The starting design is a 63-residue minibinder that lies against a helical surface of its target, a putative heme iron utilization protein from Actinomycetota.

Target sequence: MSNPFTADVIAAITKHMNHDHADDTLLICRGVGGRPTATAARMLTFDGDGGDYAVTVDGTEEEIRIPWERPLRERPEVRPEIVRLYRESAAALHARA

Starting design: QILSLLMIEYAIEQVEQGEEKPIASEATIERSLEHHLATPKSRRRRRVALRLRRRFRRAVARQ

Predicted starting complex, target first:
């Protein structure tokens, strides 16, 4: 299945998350992303099934994939899913502390 | 009670859209913005918080 999002939409969203919400992106990768010791993260791209992130763990960068809860097709669906991932990650990391 | 910048941004979008059941009250948004402006983690985060406060105030004024 092809990516339902255009390159321009993907660029706009990933740049926004990386510039304005880098701390939140790191928390998502630490929580749902399963890298609790990550020191940096950025959103690389996404498609209808999830997002790809670059994550720094112990000075080494790796790529991880975090799926959406369900397939997404349109831009307005992306923000609520990112918020859901943030909320789940914050809850998961709080429970471990 | 203090929202992250991501959650503040989403809450402001809900105010702009007239959401009936928002994730946070206007008071919570304002307290959260005040927190980020009083204790900024970086110059970029302060700049984001200032932009969000202006956006929030415009959204409230249109109500």
């Amino acid at each position: 299945m092809s990516n339902p999002f255009t390159a321009d939409v993907i660029a706009a969203i990933t740049k926004h998350m990386n510039h304005d919400h880098a701390d939140d992106t790191l928390l998502i990768c630490r929580g749902v992303g399963g890298r609790p010791t990550a020191t940096a993260a950025r959103m690389l791209t996404f498609d209808g099934d999830g997002g790809d992130y670059a994550v720094t763990v112990d000075g080494t960068e790796e790529e991880i994939r975090i799926p959406w809860e369900r397939p997404l097709r349109e831009r307005p669906e992306v923000r609520p899913e990112i918020v859901r991932l943030y909320r789940e990650s914050a809850a998961a990391l709080h429970a471990r502390a | 009670q203090i929202l992250s910048l991501l959650m503040i941004e989403y809450a402001i979008e809900q105010v702009e859209q007239g959401e009936e059941k928002p994730i946070a009250s206007e008071a919570t948004i304002e307290r959260s913005l005040e927190h980020h402006l009083a204790t900024p983690k970086s110059r970029r985060r302060r700049r984001v918080a200032l932009r969000l406060r202006r956006r929030f105030r415009r959204a409230v004024a249109r109500q």

The binder's first helix supplies most of the interface. Its L6, M7 and Y10 cover a patch that includes target M17, V83 and Y86, while its E9 and E13 pair with target R79. Just before this helix, binder S4 meets target D24 and Y86. From the third helix, binder R44, R45, V48 and R51 face target H19, D20 and D23.

All structures and outcomes here come from computational prediction, with no experimental measurement behind them. Each mutant is made from, and compared with, the best design so far, called the reference.

## Mutant 1: L6R

Binder L6 rests against target M17, H21, D24 and Y86, and its backbone hydrogen-bonds to H21 and D24. Changing it to arginine is expected to hurt greatly. The mutant cannot be placed reliably on the target, so its contacts are unknown. A long, charged side chain probably suits this partly nonpolar pocket poorly.

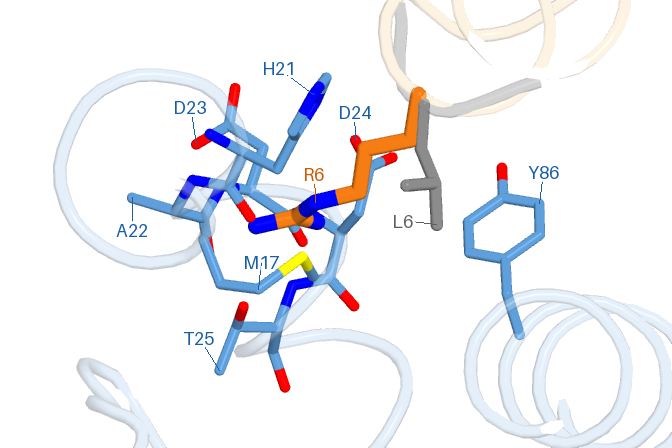
L6R overlaid on the reference pose near target M17, H21, D24 and Y86, with the old side chain gray, the new one orange and target residues blue. Dashes in these pictures mark polar contacts in a single prediction; the text goes by what most predictions agree on, which may be fewer bonds.

## Mutant 2: M7S

Next along the helix, binder M7 lies across target V83, Y86 and R87. With serine here, predicted affinity is far lower. Serine only grazes V83 and Y86, and although binder L6 gains contact with target I82, that apparently cannot replace the surface a long side chain covers.

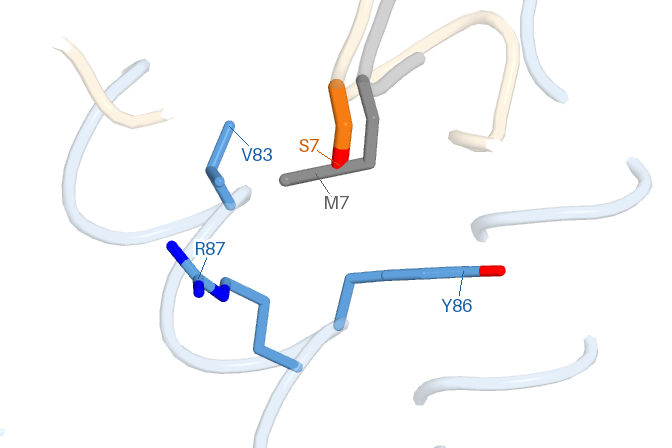
M7S beside target V83, Y86 and R87.

## Mutant 3: E9S

Serine replaces binder E9, which hydrogen-bonds to target H16 and H21 and forms a salt bridge with target R79, while sitting near the like charge of target D20. The mutant is expected to be a much weaker binder. No dependable pose emerges, which suggests that the glutamate's polar network is worth far more than any repulsion from D20 costs.

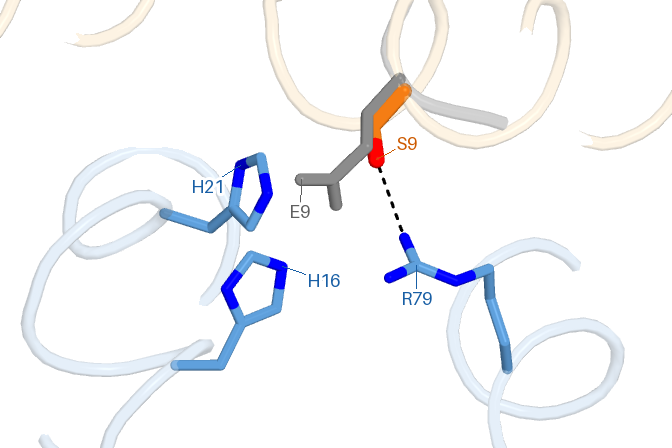
E9S with target H16, H21 and R79.

## Mutant 4: E13D

One turn further on, binder E13 forms a salt bridge with target R79. Shortening it to aspartate leaves predicted affinity about the same. The bridge persists, perhaps because a flexible arginine can meet either acid. The starting design remains the reference.

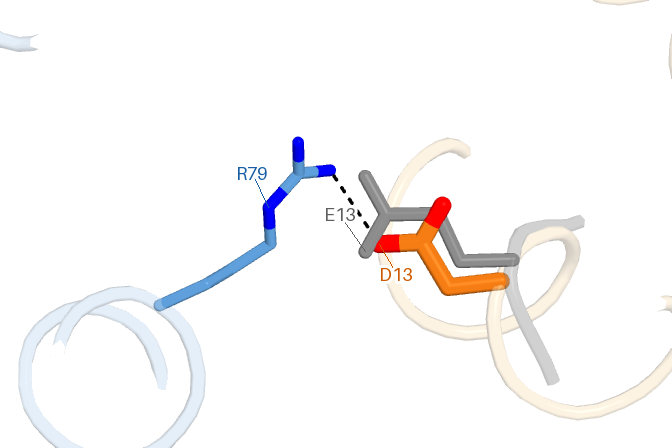
E13D next to target R79.

## Mutant 5: L6F

Phenylalanine takes the place of binder L6 among target M17, H21, D24 and Y86. Predicted affinity is much lower. The ring keeps those neighbors and also reaches target R79, I82 and V83, but the backbone hydrogen bonds disappear and binder S4 no longer rests on Y86. The extra bulk may keep the helix from seating properly, so touching more residues need not mean fitting better.

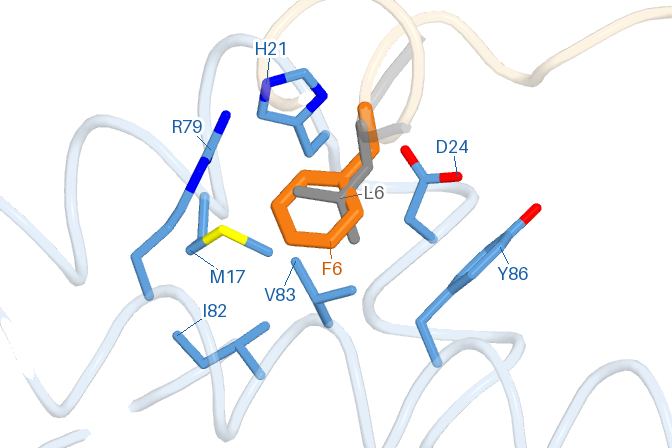
L6F among target M17, H21, D24, R79, I82, V83 and Y86.

## Mutant 6: M7E

Binder M7, which spans target V83, Y86 and R87, becomes glutamate. This change is expected to help. E7 still lies against Y86 and R87 and adds a salt bridge to R87, so it likely combines adequate reach with a complementary charge. The gain comes despite lost hydrogen bonds from binder S4 to target D24 and from the binder L6 backbone to target H21. M7E is carried forward in the new reference.

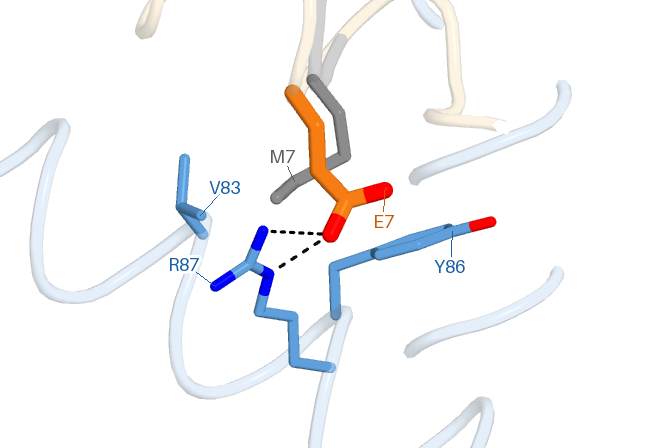
M7E with target V83, Y86 and R87.

## Mutant 7: V15I

Binder V15, in the first helix, has no lasting contact with the target. Changing it to isoleucine is expected to make little difference. Isoleucine also stays off the interface, which probably explains the result, although binder E13 loses its close packing against target R79. The change is not kept.

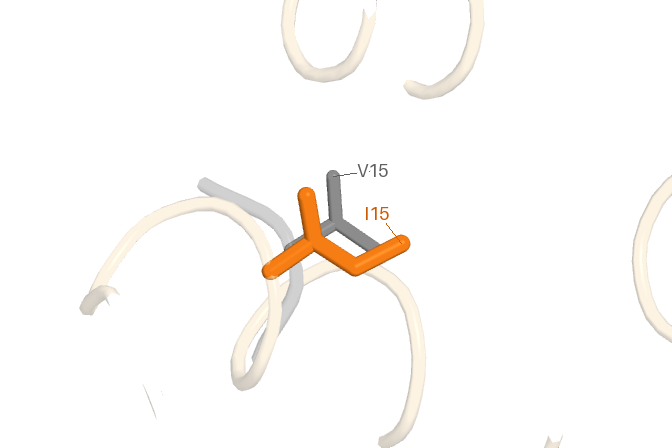
V15I, with no target residue near enough to draw.

## Mutant 8: E13D

In the current reference, binder E13 both leans on target R79 and forms a salt bridge with it. With aspartate in this background, predicted affinity is essentially unchanged. The packing goes and the bridge stays, suggesting that charge matters more than length here. The reference retains E13.

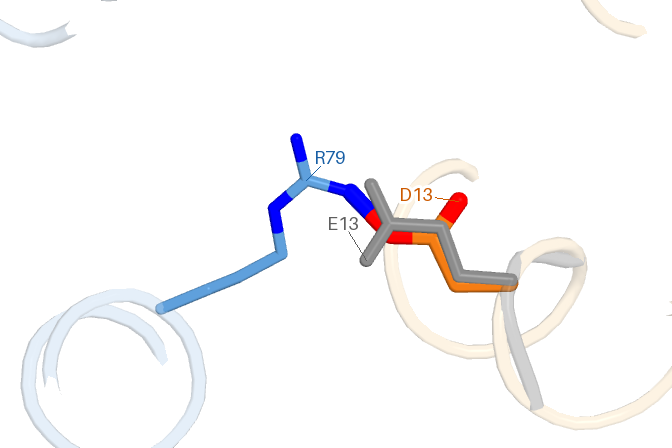
E13D and target R79.

## Mutant 9: L6T

Binder L6 now touches target M17, H21, D24, V83 and Y86, with a backbone hydrogen bond to D24. The threonine mutant is expected to be a weaker binder. Threonine keeps the backbone bond and adds hydrogen bonds to H21 and D24, but it loses M17, V83 and Y86. The new polar contacts apparently do not repay the lost nonpolar burial.

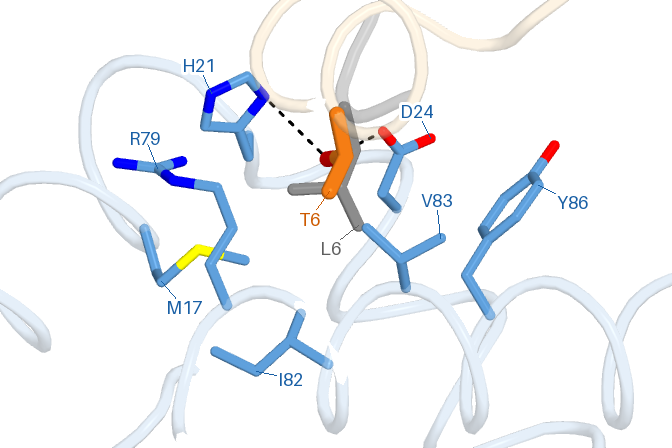
L6T near target M17, H21, D24, V83 and Y86.

## Mutant 10: E7R

Arginine reverses the charge of binder E7, which lies against target Y86 and pairs with target R87. Predicted affinity is far lower. The mutant has no trustworthy placement to inspect, but trading a salt bridge for two neighboring positive charges is a likely cause.

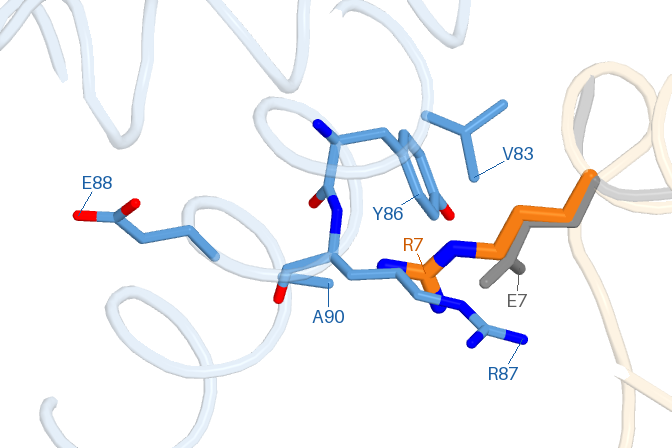
E7R overlaid on the reference pose, with target V83, Y86, R87, E88 and A90.

## Mutant 11: E7L

The same binder glutamate, beside target Y86 and R87, becomes leucine. The change is expected to hurt. Leucine contacts target V83 and Y86, and binder S4 regains its hydrogen bond to target D24, but the contact with R87 is gone. Nonpolar packing seems to be only a partial substitute for the charge pair.

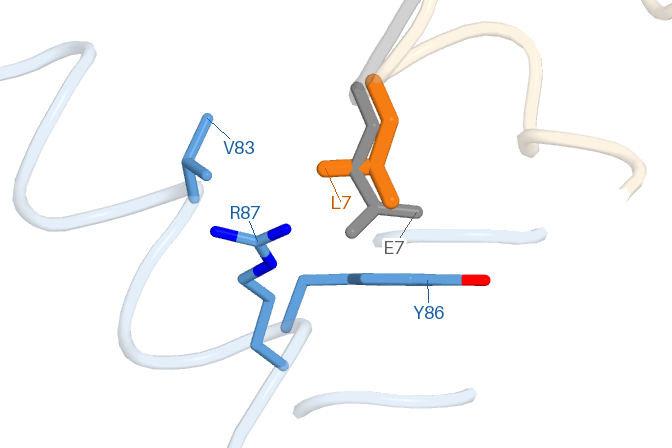
E7L beside target V83, Y86 and R87.

## Mutant 12: L6N

Asparagine, similar in size to leucine but polar, replaces binder L6 in the pocket of target M17, H21, D24, V83 and Y86. A much weaker binder is expected. N6 touches M17 and H21 and hydrogen-bonds to target H21 and R79, leaving D24, V83 and Y86.

Elsewhere, binder K41 and R44 gain salt bridges to target D23 and D20, respectively. However, binder E9 no longer presses against target H16 and H21, nor binder R45 against D23. Leucine's nonpolar character probably matters as well as its size.

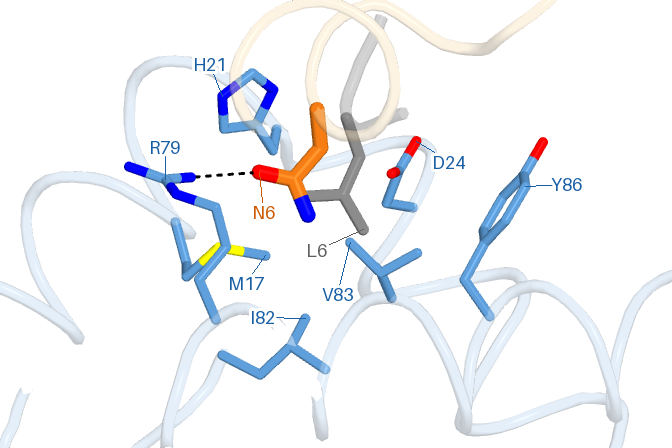
L6N among target M17, H21, D24, R79, V83 and Y86.

## Mutant 13: I23T

Binder I23 sits in a loop and, in the reference, leans against target R87. With threonine here, predicted affinity is lower. The smaller, more polar side chain only brushes R87, suggesting that isoleucine gives useful cover to that arginine.

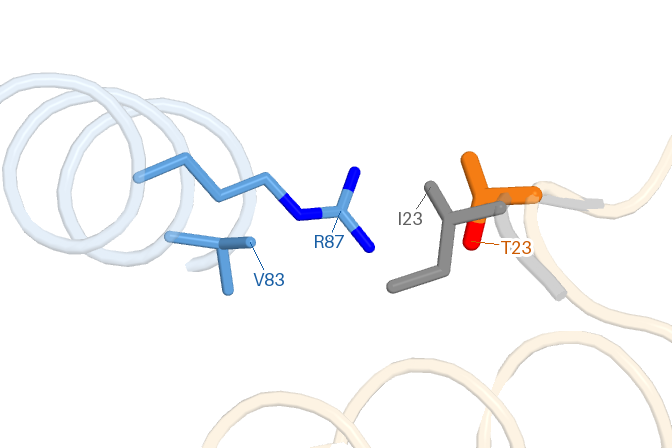
I23T with target V83 and R87.

## Mutant 14: L6K

Lysine replaces binder L6 between target M17, H21, D24, V83 and Y86. This is expected to hurt badly. K6 forms salt bridges with target D23 and D24 and still touches Y86, but the binder shifts. Its Y10 now meets H21 and D24, its S4 and E7 come away from Y86, and its E9 loses the hydrogen bond to target H16. The lysine appears to satisfy its charge at the expense of the wider interface.

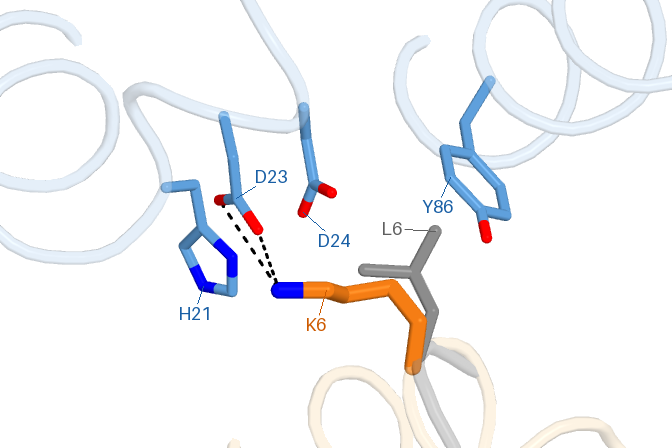
L6K with the old binder overlaid on the new pose, near target H21, D23, D24 and Y86.

## Mutant 15: E9K

Binder E9, the partner of target H16, H21 and R79, becomes lysine. Predicted affinity is much lower. Lysine loses both histidines and lies against R79, placing positive charge beside positive charge. Together with E9S, this suggests that the site needs a carboxylate that can accept hydrogen bonds and pair with the arginine.

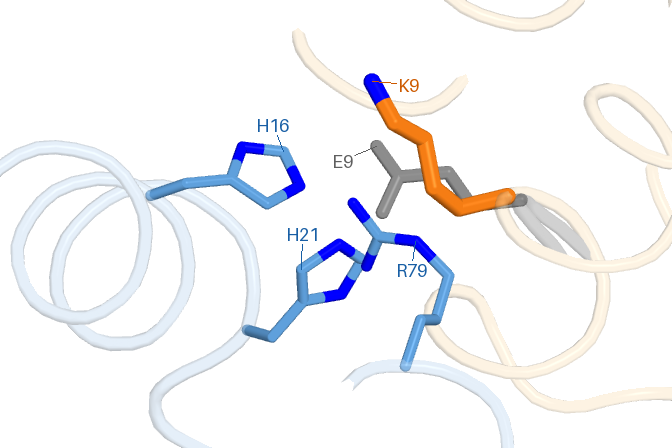
E9K near target H16, H21 and R79.

## Mutant 16: E7N

Binder E7, which rests on target Y86 and bridges to target R87, changes to asparagine. The mutant is expected to be a far weaker binder. Asparagine still touches Y86 but offers R87 only a hydrogen bond, and binder R45 loses its packing against target D23. Like serine, asparagine probably falls short because it has neither glutamate's charge nor the nonpolar surface of methionine or leucine.

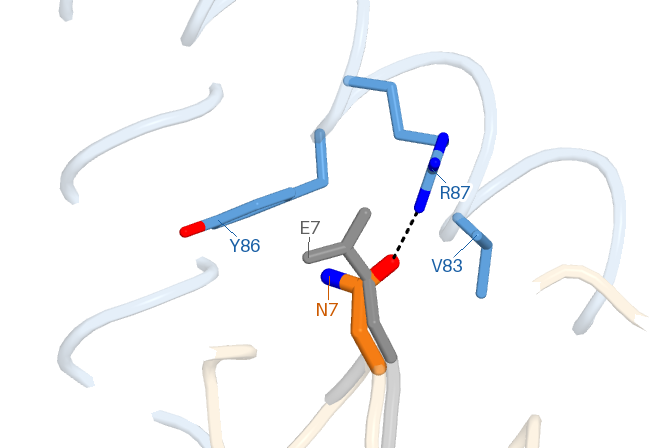
E7N with target V83, Y86 and R87.

## Mutant 17: S4Y

Binder S4, in the loop before the first helix, touches target Y86. Changing it to tyrosine is expected to hurt severely. The ring keeps contact with Y86 and adds target A90, so the contacts do not explain the loss. Serine often stabilizes the start of a helix, and such a role here is one possibility.

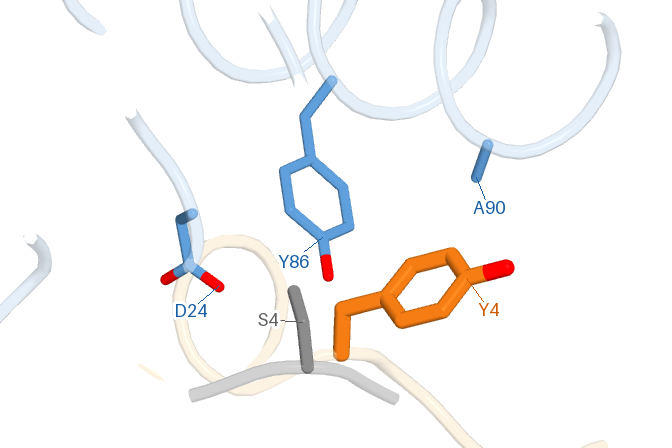
S4Y beside target D24, Y86 and A90.

## Mutant 18: I23F

Phenylalanine replaces binder I23, the loop residue against target R87. Predicted affinity is lower. The ring also lies on R87, but binder E7 loses its own packing against that arginine, so the two may compete for space. Taken with I23T, this points to a preference for a medium-sized nonpolar side chain.

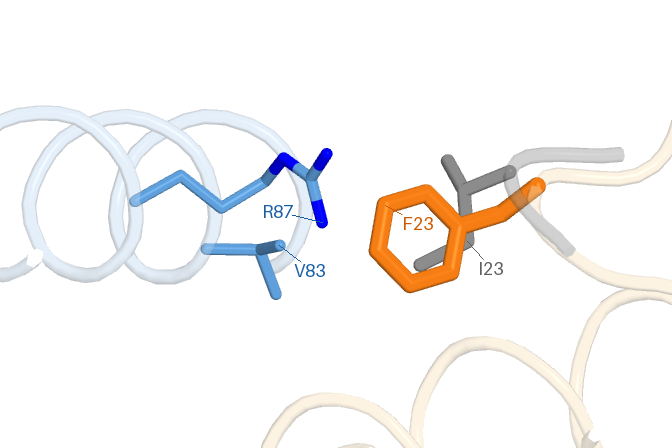
I23F near target V83 and R87.

## Mutant 19: R45E

In the third helix, binder R45 lies against target D23 and forms a salt bridge with it. Reversing its charge with glutamate is expected to give a stronger binder. E45 now sits near the like charge of D23, and binder E13 loses its packing against target R79, so the contacts do not account for the gain. An acid might ease repulsion within this arginine-rich helix, but that is conjecture. The change is kept.

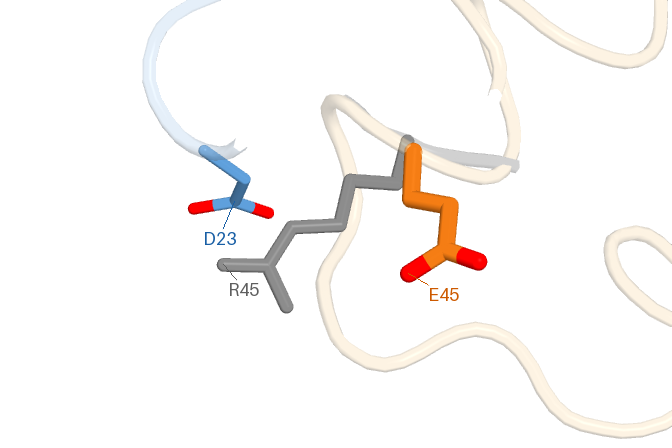
R45E next to target D23.

## The final design

The best design overall carries M7E and R45E. Its predicted affinity is far higher than that of the starting design, and its interface is modelled with confidence.

Final sequence: QILSLLEIEYAIEQVEQGEEKPIASEATIERSLEHHLATPKSRRERRVALRLRRRFRRAVARQ

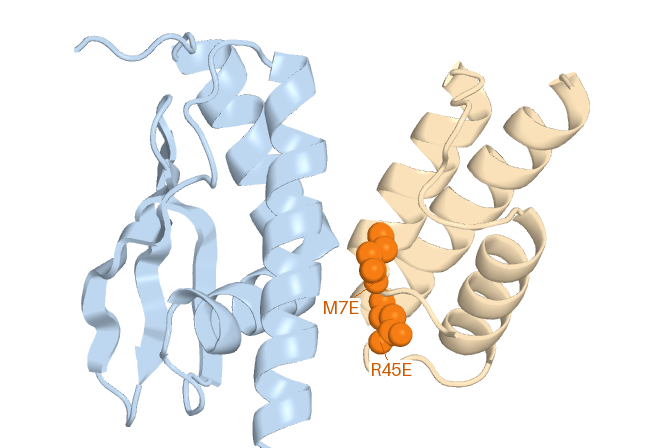
The whole final complex, with the target pale blue, the binder pale orange and the side chains that differ from the start as orange spheres.

## What this target wants

The predictions favor an interface centered on binder positions 6, 7 and 9. Position 6 prefers leucine for the pocket around target M17, H21, V83 and Y86, over the aromatic, polar and positive alternatives tried. Position 7 does best with glutamate, which reaches across target Y86 and pairs with target R87. Position 9 also favors glutamate, linking target H16, H21 and R79. Short neutral side chains and positive charges are the things to avoid at both 7 and 9.

Around this core, the predictions favor serine over bulky tyrosine at binder position 4, accept either acid at 13, and prefer isoleucine at 23 to threonine or phenylalanine. Binder Y10 covers target R79, P80 and V83, while binder R44, R47, V48 and R51 meet target H19 and D20, though no mutant tests these positions. At binder position 45, glutamate is favored over arginine despite the nearby target D23, so a modelled salt bridge is not always worth preserving.